Single replacements in a minibinder against an anti-sigma factor antagonist

The target is an anti-sigma factor antagonist from Amycolatopsis: MAEEAFAVRHRVTGDAVVVTASGGVDLCSAPALISEMDQARRAAVPPQPVIVDLSHVDFLGSAGLSLLVEAEQRCAEAGTPLRLVASSRVVLRALEAADLRQVFTVSETLECALSEG

The starting design is a 92-residue minibinder: SNEELNAIDAAIEAVLQPEMARLLAILVGYEPRLLEGMGEIREAEEEGDEEEAARVKAQHEAVLEPYSVLLRQFIAVRHGIRGAQRRMARRR

The predicted pose of the binder on its target:
Amino acid sequence: MAEEAFAVRHRVTGDAVVVTASGGVDLCSAPALISEMDQARRAAVPPQPVIVDLSHVDFLGSAGLSLLVEAEQRCAEAGTPLRLVASSRVVLRALEAADLRQVFTVSETLECALSEG
Amino acid sequence: SNEELNAIDAAIEAVLQPEMARLLAILVGYEPRLLEGMGEIREAEEEGDEEEAARVKAQHEAVLEPYSVLLRQFIAVRHGIRGAQRRMARRR
Repeated sequence: MAEEAFAVRHRVTGDAVVVTASGGVDLCSAPALISEMDQARRAAVPPQPVIVDLSHVDFLGSAGLSLLVEAEQRCAEAGTPLRLVASSRVVLRALEAADLRQVFTVSETLECALSEG
Repeated sequence: SNEELNAIDAAIEAVLQPEMARLLAILVGYEPRLLEGMGEIREAEEEGDEEEAARVKAQHEAVLEPYSVLLRQFIAVRHGIRGAQRRMARRR
């Protein structure tokens, strides 16, 4: 497919709505990510979190960082807090460069993000 | 008046949207250099070449600092746009 380097989907669980992304989040892929995150936010029943699992993301550029900030604000307003799963150097360094590390609740694994609470 | 306040906020958005696009283009231009530097550091560290690792880290920091300043400005501009949009929505 035209997007085989980037993929994103969400699923509703009993505890959360989980968005899973893989590949690079850049200017081309960011619209797909925001669309999926909007769907996930609408599917979440407050106070369920929206968890964005970035474990398989291998690039997170300025466009992706900007969309994550906007998504955090929208989720907070909706009462469905946003949590990130991020453990790779690539994603953690991107958050640090943008001075965003303390903006997000960041867990190393999906299991940890689900138990936040 | 609300009409005057909406006109001010619409003007703010109109000024900031092109600035956001300009900053994004610059940031995207930096990003391949940052990825290259990260790879060079990783390679030097894996080989145990401490002198090379120090050199490439210094080079990377020299690129990372201006990028980080612009990135934080980009985030601030985006926040300004969002604020203006929210104020106009509340006045409807």

The site covers two helical stretches of the target, S62 to E77 and V90 to A98, and nearby loop residues such as F59, G61 and D99. Small and nonpolar side chains lie alongside charged ones, and two binder helices face them. All structures here, and all effects on binding, are judgments from a prediction model rather than measurements. Each mutant is compared with the working design, the best so far, which at first is the starting design.

1. Binder L27, in the first helix, rests against target S62. What does L27F do? Result: Predicted binding is weaker, so leucine stays. The mutant cannot be placed reliably on the target; perhaps an aromatic ring is too bulky beside S62.

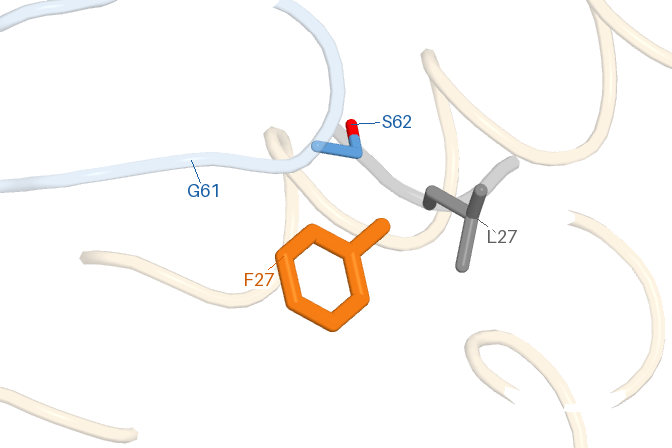
L27F overlaid on the working design's pose, with the old side chain gray, the new one orange, and target G61 and S62 blue. Each close-up shows one of several predicted models, with close polar atoms joined by dashes; the text counts only contacts that most of the models share.

2. Binder E31, also in the first helix, touches target F59 and G61 and hydrogen-bonds to the backbone and side chain of S62. How does E31D fare? Result: It underperforms in silico and is dropped. Its pose is uncertain, but aspartate, one carbon shorter, may not reach S62.

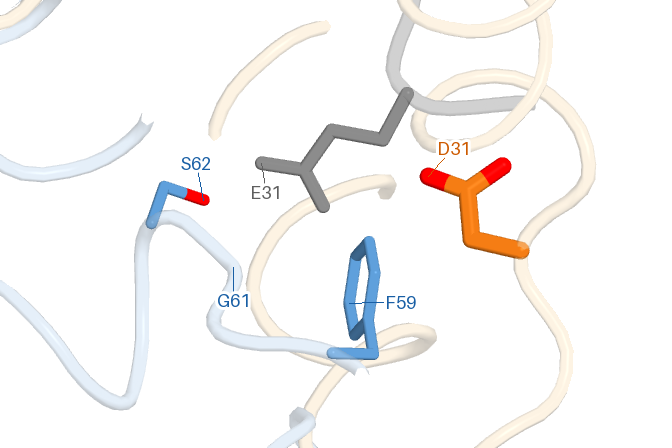
E31D overlaid on the working design's pose, near target F59, G61 and S62.

3. Binder S68, in the second helix, sits against target A97. What follows from S68R? Result: The replacement is expected to reduce affinity, and serine is retained. No dependable complex emerges, possibly because a long, charged side chain fits poorly against the alanine.

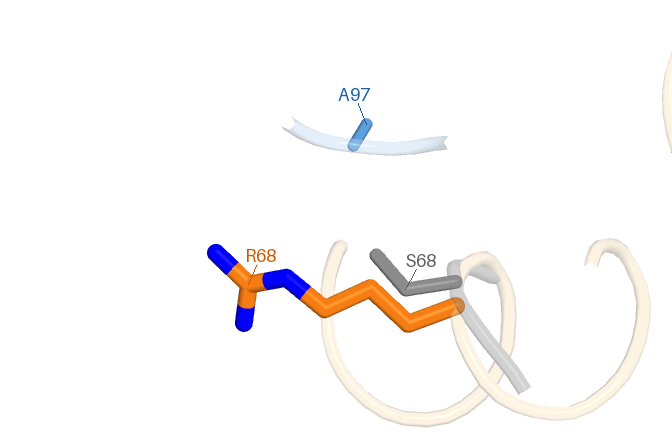
S68R superimposed on the working design's pose, beside target A97.

4. E31Q puts an amide in place of the binder carboxylate that hydrogen-bonds to target S62. How does it compare? Result: This mutant is a poorer predicted binder, so E31 remains. There is no trustworthy pose to inspect, but together with E31D, the outcome suggests that both length and charge matter.

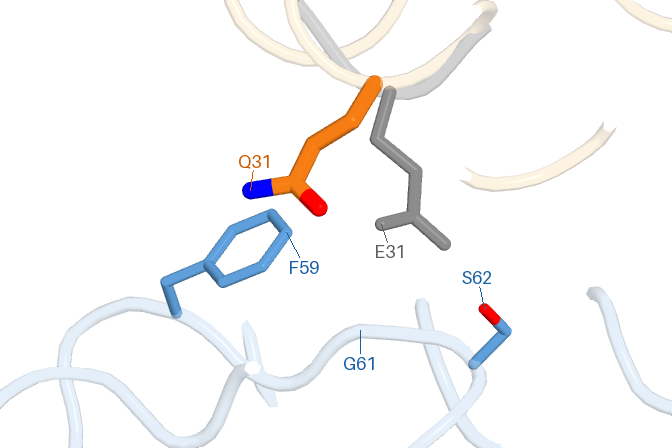
E31Q overlaid on the working design's pose, near target F59, G61 and S62.

5. L27H gives the binder a polar ring where leucine meets target S62. What is the effect? Result: Predicted binding weakens, and the starting design stands. The placement is again uncertain. Since phenylalanine also loses, ring shape may be the difficulty, whatever the polarity.

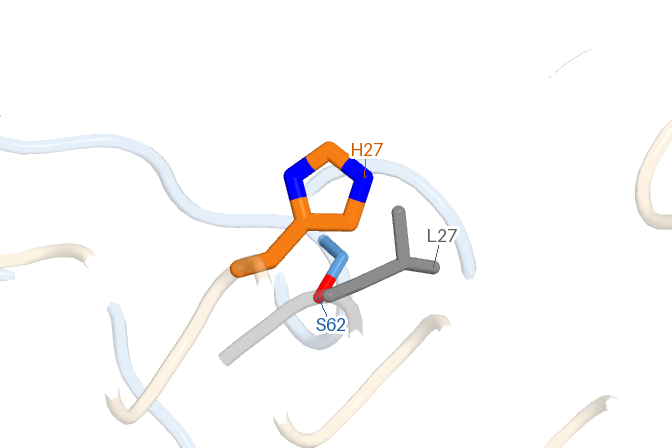
L27H superimposed on the working design's pose, beside target S62.

6. Binder R86, late in the second helix, forms a salt bridge with target E77. What does R86N do? Result: Predicted binding is about the same, and the replacement is not kept. N86 only grazes target Q73. Binder V28 gains contact with target L27, binder I75 moves from target S66 to L100, and binder R82 leaves the like-charged target R74 and hydrogen-bonds to Q73. These shifts may offset the lost bridge, or the bridge may matter little.

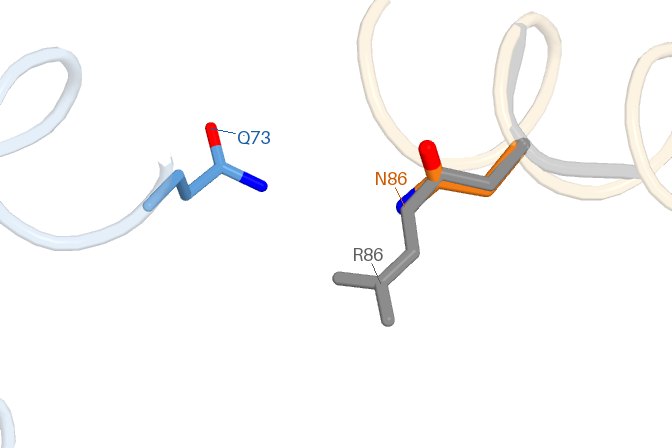
R86N near target Q73, with the earlier binder overlaid on the mutant's pose.

7. What if R86S replaces the same binder arginine, the partner of target E77, with a small serine? Result: The mutant performs comparably in silico, so R86 stays. Serine finds no lasting partner, and binder M38 loses contact with target V90. The salt bridge appears dispensable.

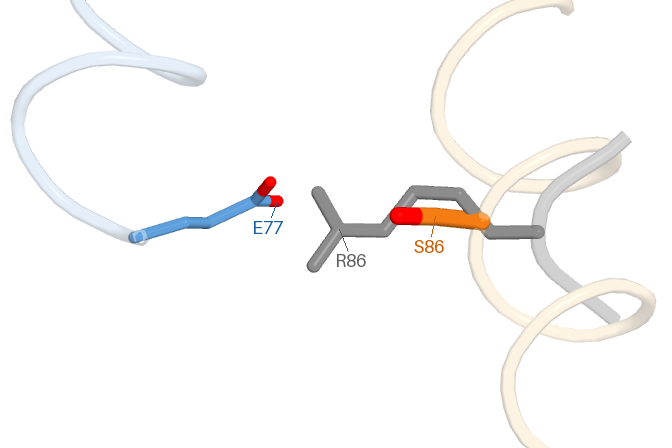
R86S with target E77.

8. Binder L64, in the second helix, only brushes target A97. How does L64F fare? Result: Predicted binding is far stronger, and this mutant becomes the working design. F64 lies against target R93 and A97, its larger ring probably covering surface that leucine hardly reaches. Elsewhere, binder E45 loses its salt bridge to target R89, binder I75 leaves target S66, and binder R82 moves away from target R74.

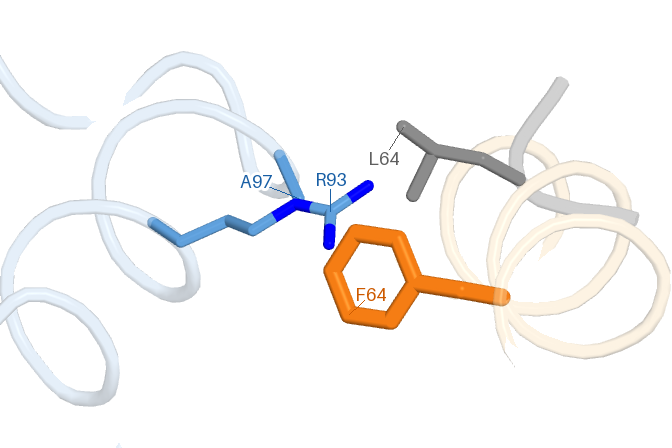
L64F with target R93 and A97.

9. Binder R72, in the second helix, now hydrogen-bonds to the backbone of target A97 and lies along A98 and D99. What follows from R72N? Result: It underperforms in silico and is set aside. N72 bonds to the A98 backbone but gives up the packing, likely because it is too short. Binder E31 also loses contact with target G61.

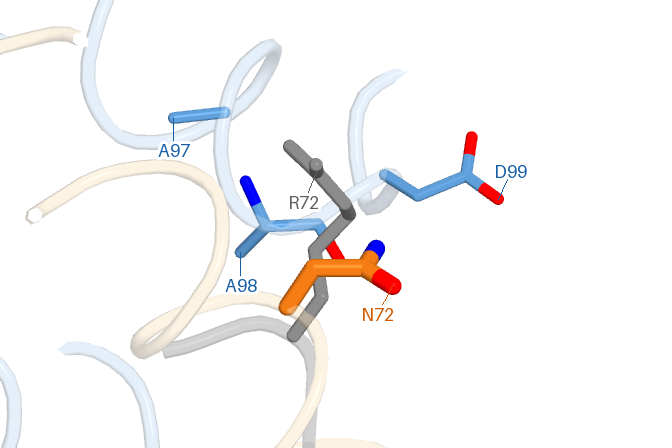
R72N with target A97, A98 and D99.

10. With F64 in place, binder E31 still engages target F59, G61 and S62. What does E31D do in this setting? Result: It is expected to reduce affinity sharply, so glutamate is kept. The pose is unreliable, and the packing at F64 apparently cannot compensate for a shorter acid here.

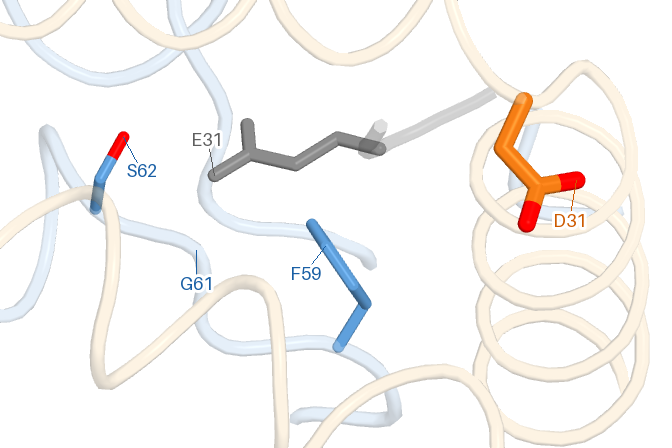
E31D overlaid on the F64 design's pose, near target F59, G61 and S62.

11. Binder F74, in the second helix, covers target S62 and S66. How does F74Q compare? Result: The mutant is a much poorer predicted binder and is discarded. Q74 scarcely reaches S66, and binder R78 loses its hydrogen bond to that serine. The ring probably provides a broad packing surface and steadies the neighbouring bond.

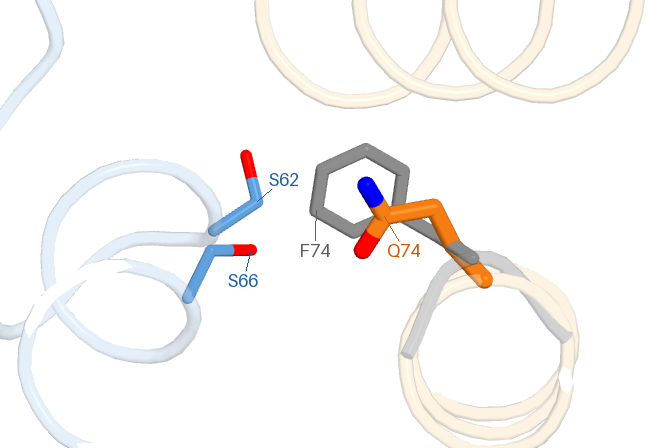
F74Q with target S62 and S66.

12. R72K exchanges one long, positive binder residue for another beside target A97, A98 and D99. What is the effect? Result: Predicted affinity is essentially unchanged, and R72 stays. Lysine contacts all three residues without the backbone hydrogen bond. Set beside R72N, this suggests that reach, and perhaps charge, count for more than that bond.

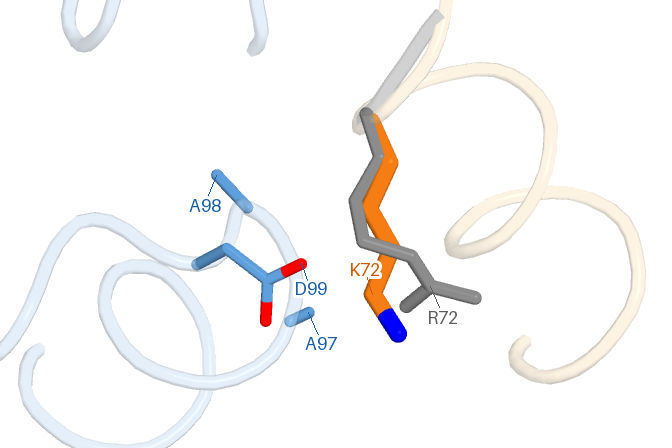
R72K with target A97, A98 and D99.

13. Binder R78, in the second helix, touches and hydrogen-bonds to target S66 and forms a salt bridge with E70. What does R78K do? Result: It outperforms the working design in silico and is carried forward with F64. K78 preserves those interactions and also packs against E70, while binder R82 loses its own bridge to E70. The shorter lysine may fit this spacing more comfortably.

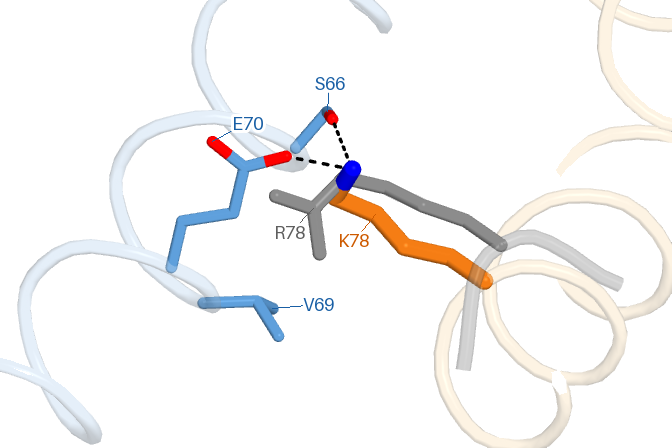
R78K with target S66, V69 and E70.

14. Binder Y67, in the second helix, makes only glancing contact with target G61 and S62. How does Y67Q fare? Result: Predicted binding is far weaker, so tyrosine remains. The mutant has no well-defined placement, and the light original contacts do not explain so large a loss. The ring might brace the binder's own helices.

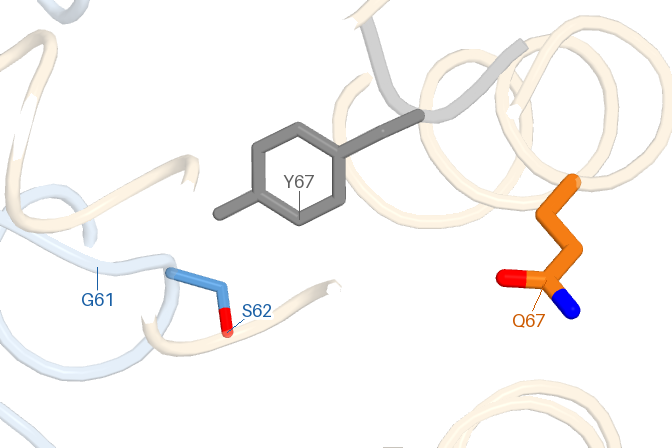
Y67Q superimposed on the working design's pose, near target G61 and S62.

15. Binder H60, in the second helix, just reaches target R93. What follows from H60Y? Result: The two designs are about level in silico, and histidine is retained. Tyrosine also merely skims R93, so neither ring seems to contribute much.

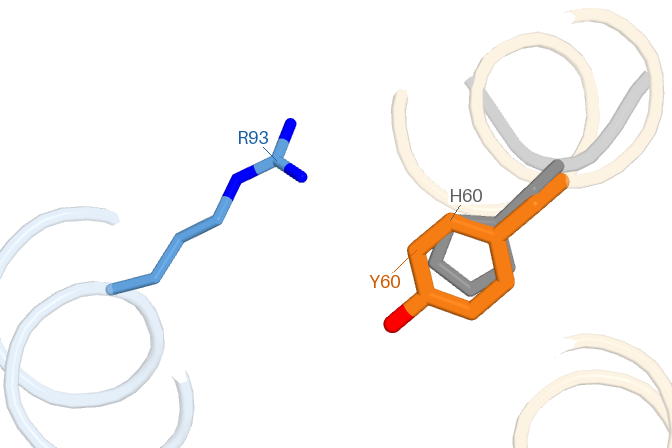
H60Y with target R93.

16. F74N places a short amide where the binder's ring meets target S62 and S66. What happens? Result: The mutant underperforms by a wide margin in silico and is dropped. N74 has no consistent target contact, and the binder shifts. Binder L71 loses target A97, while binder K78 loses its hydrogen bond to target S66 and its packing against E70. As with F74Q, removing the ring seems to unsettle its neighbours.

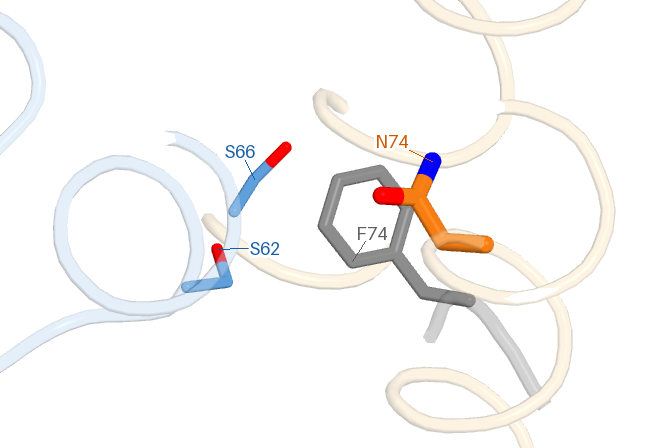
F74N with target S62 and S66.

17. In the working design, binder R86 now leans on target Q73. How does R86Y compare? Result: No appreciable change in affinity is expected, so arginine stays. Y86 lightly touches target E77, consistent with a tolerant position at the rim of the site.

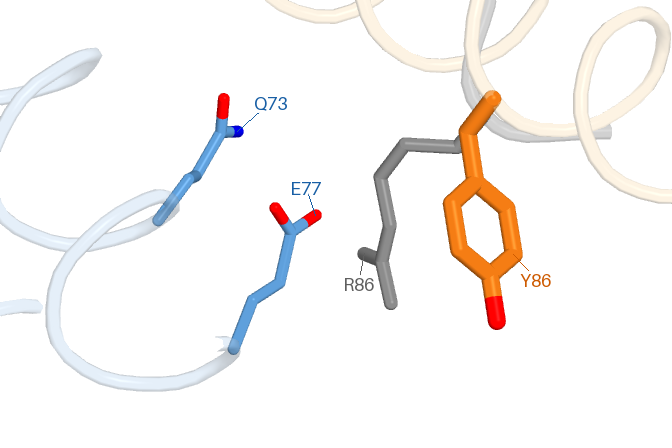
R86Y with target Q73 and E77.

18. Binder M20, in the first helix, has no persistent contact with the target. What does M20H do? Result: The replacement is expected to enhance affinity and is kept. H20 hydrogen-bonds to target S66. Binder L24 now meets target S62 and A63, and binder I75 meets target L65, although binder K78 no longer packs against target E70. A polar partner for the serine hydroxyl, with closer packing nearby, plausibly accounts for the gain.

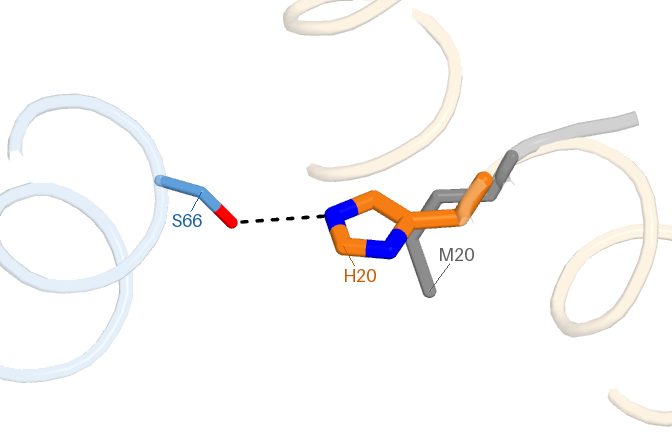
M20H with target S66.

The best design of the series combines M20H, L64F and R78K, and it is a far better predicted binder than the start, with a confidently modelled interface: SNEELNAIDAAIEAVLQPEHARLLAILVGYEPRLLEGMGEIREAEEEGDEEEAARVKAQHEAVFEPYSVLLRQFIAVKHGIRGAQRRMARRR

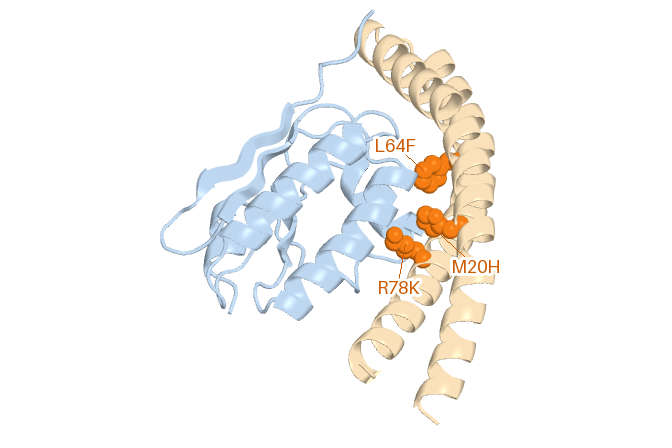
The whole final complex, with the target pale blue, the binder pale orange, and the side chains that differ from the start as orange spheres.

The predictions favor a binder that surrounds target S62 and S66. On the binder, that means glutamate at 31 and histidine at 20 for hydrogen bonds, leucine at 27 and phenylalanine at 74 for packing, and lysine at 78 to link target S66 and E70. Tyrosine is preferred to glutamine at 67 despite its light contact. Along target R93 to D99, the favored binder residues are phenylalanine at 64, serine over arginine at 68, and arginine or lysine at 72. Binder L71 and I75 supply nonpolar packing around target L65, though neither is varied here.

The predictions disfavor shortening or neutralizing binder E31, putting rings at 27 or arginine at 68, shortening 72 to asparagine, and trading the aromatic side chains at 67 or 74 for amides. Binder positions 60 and 86 accept the replacements tried, with no clear predicted gain.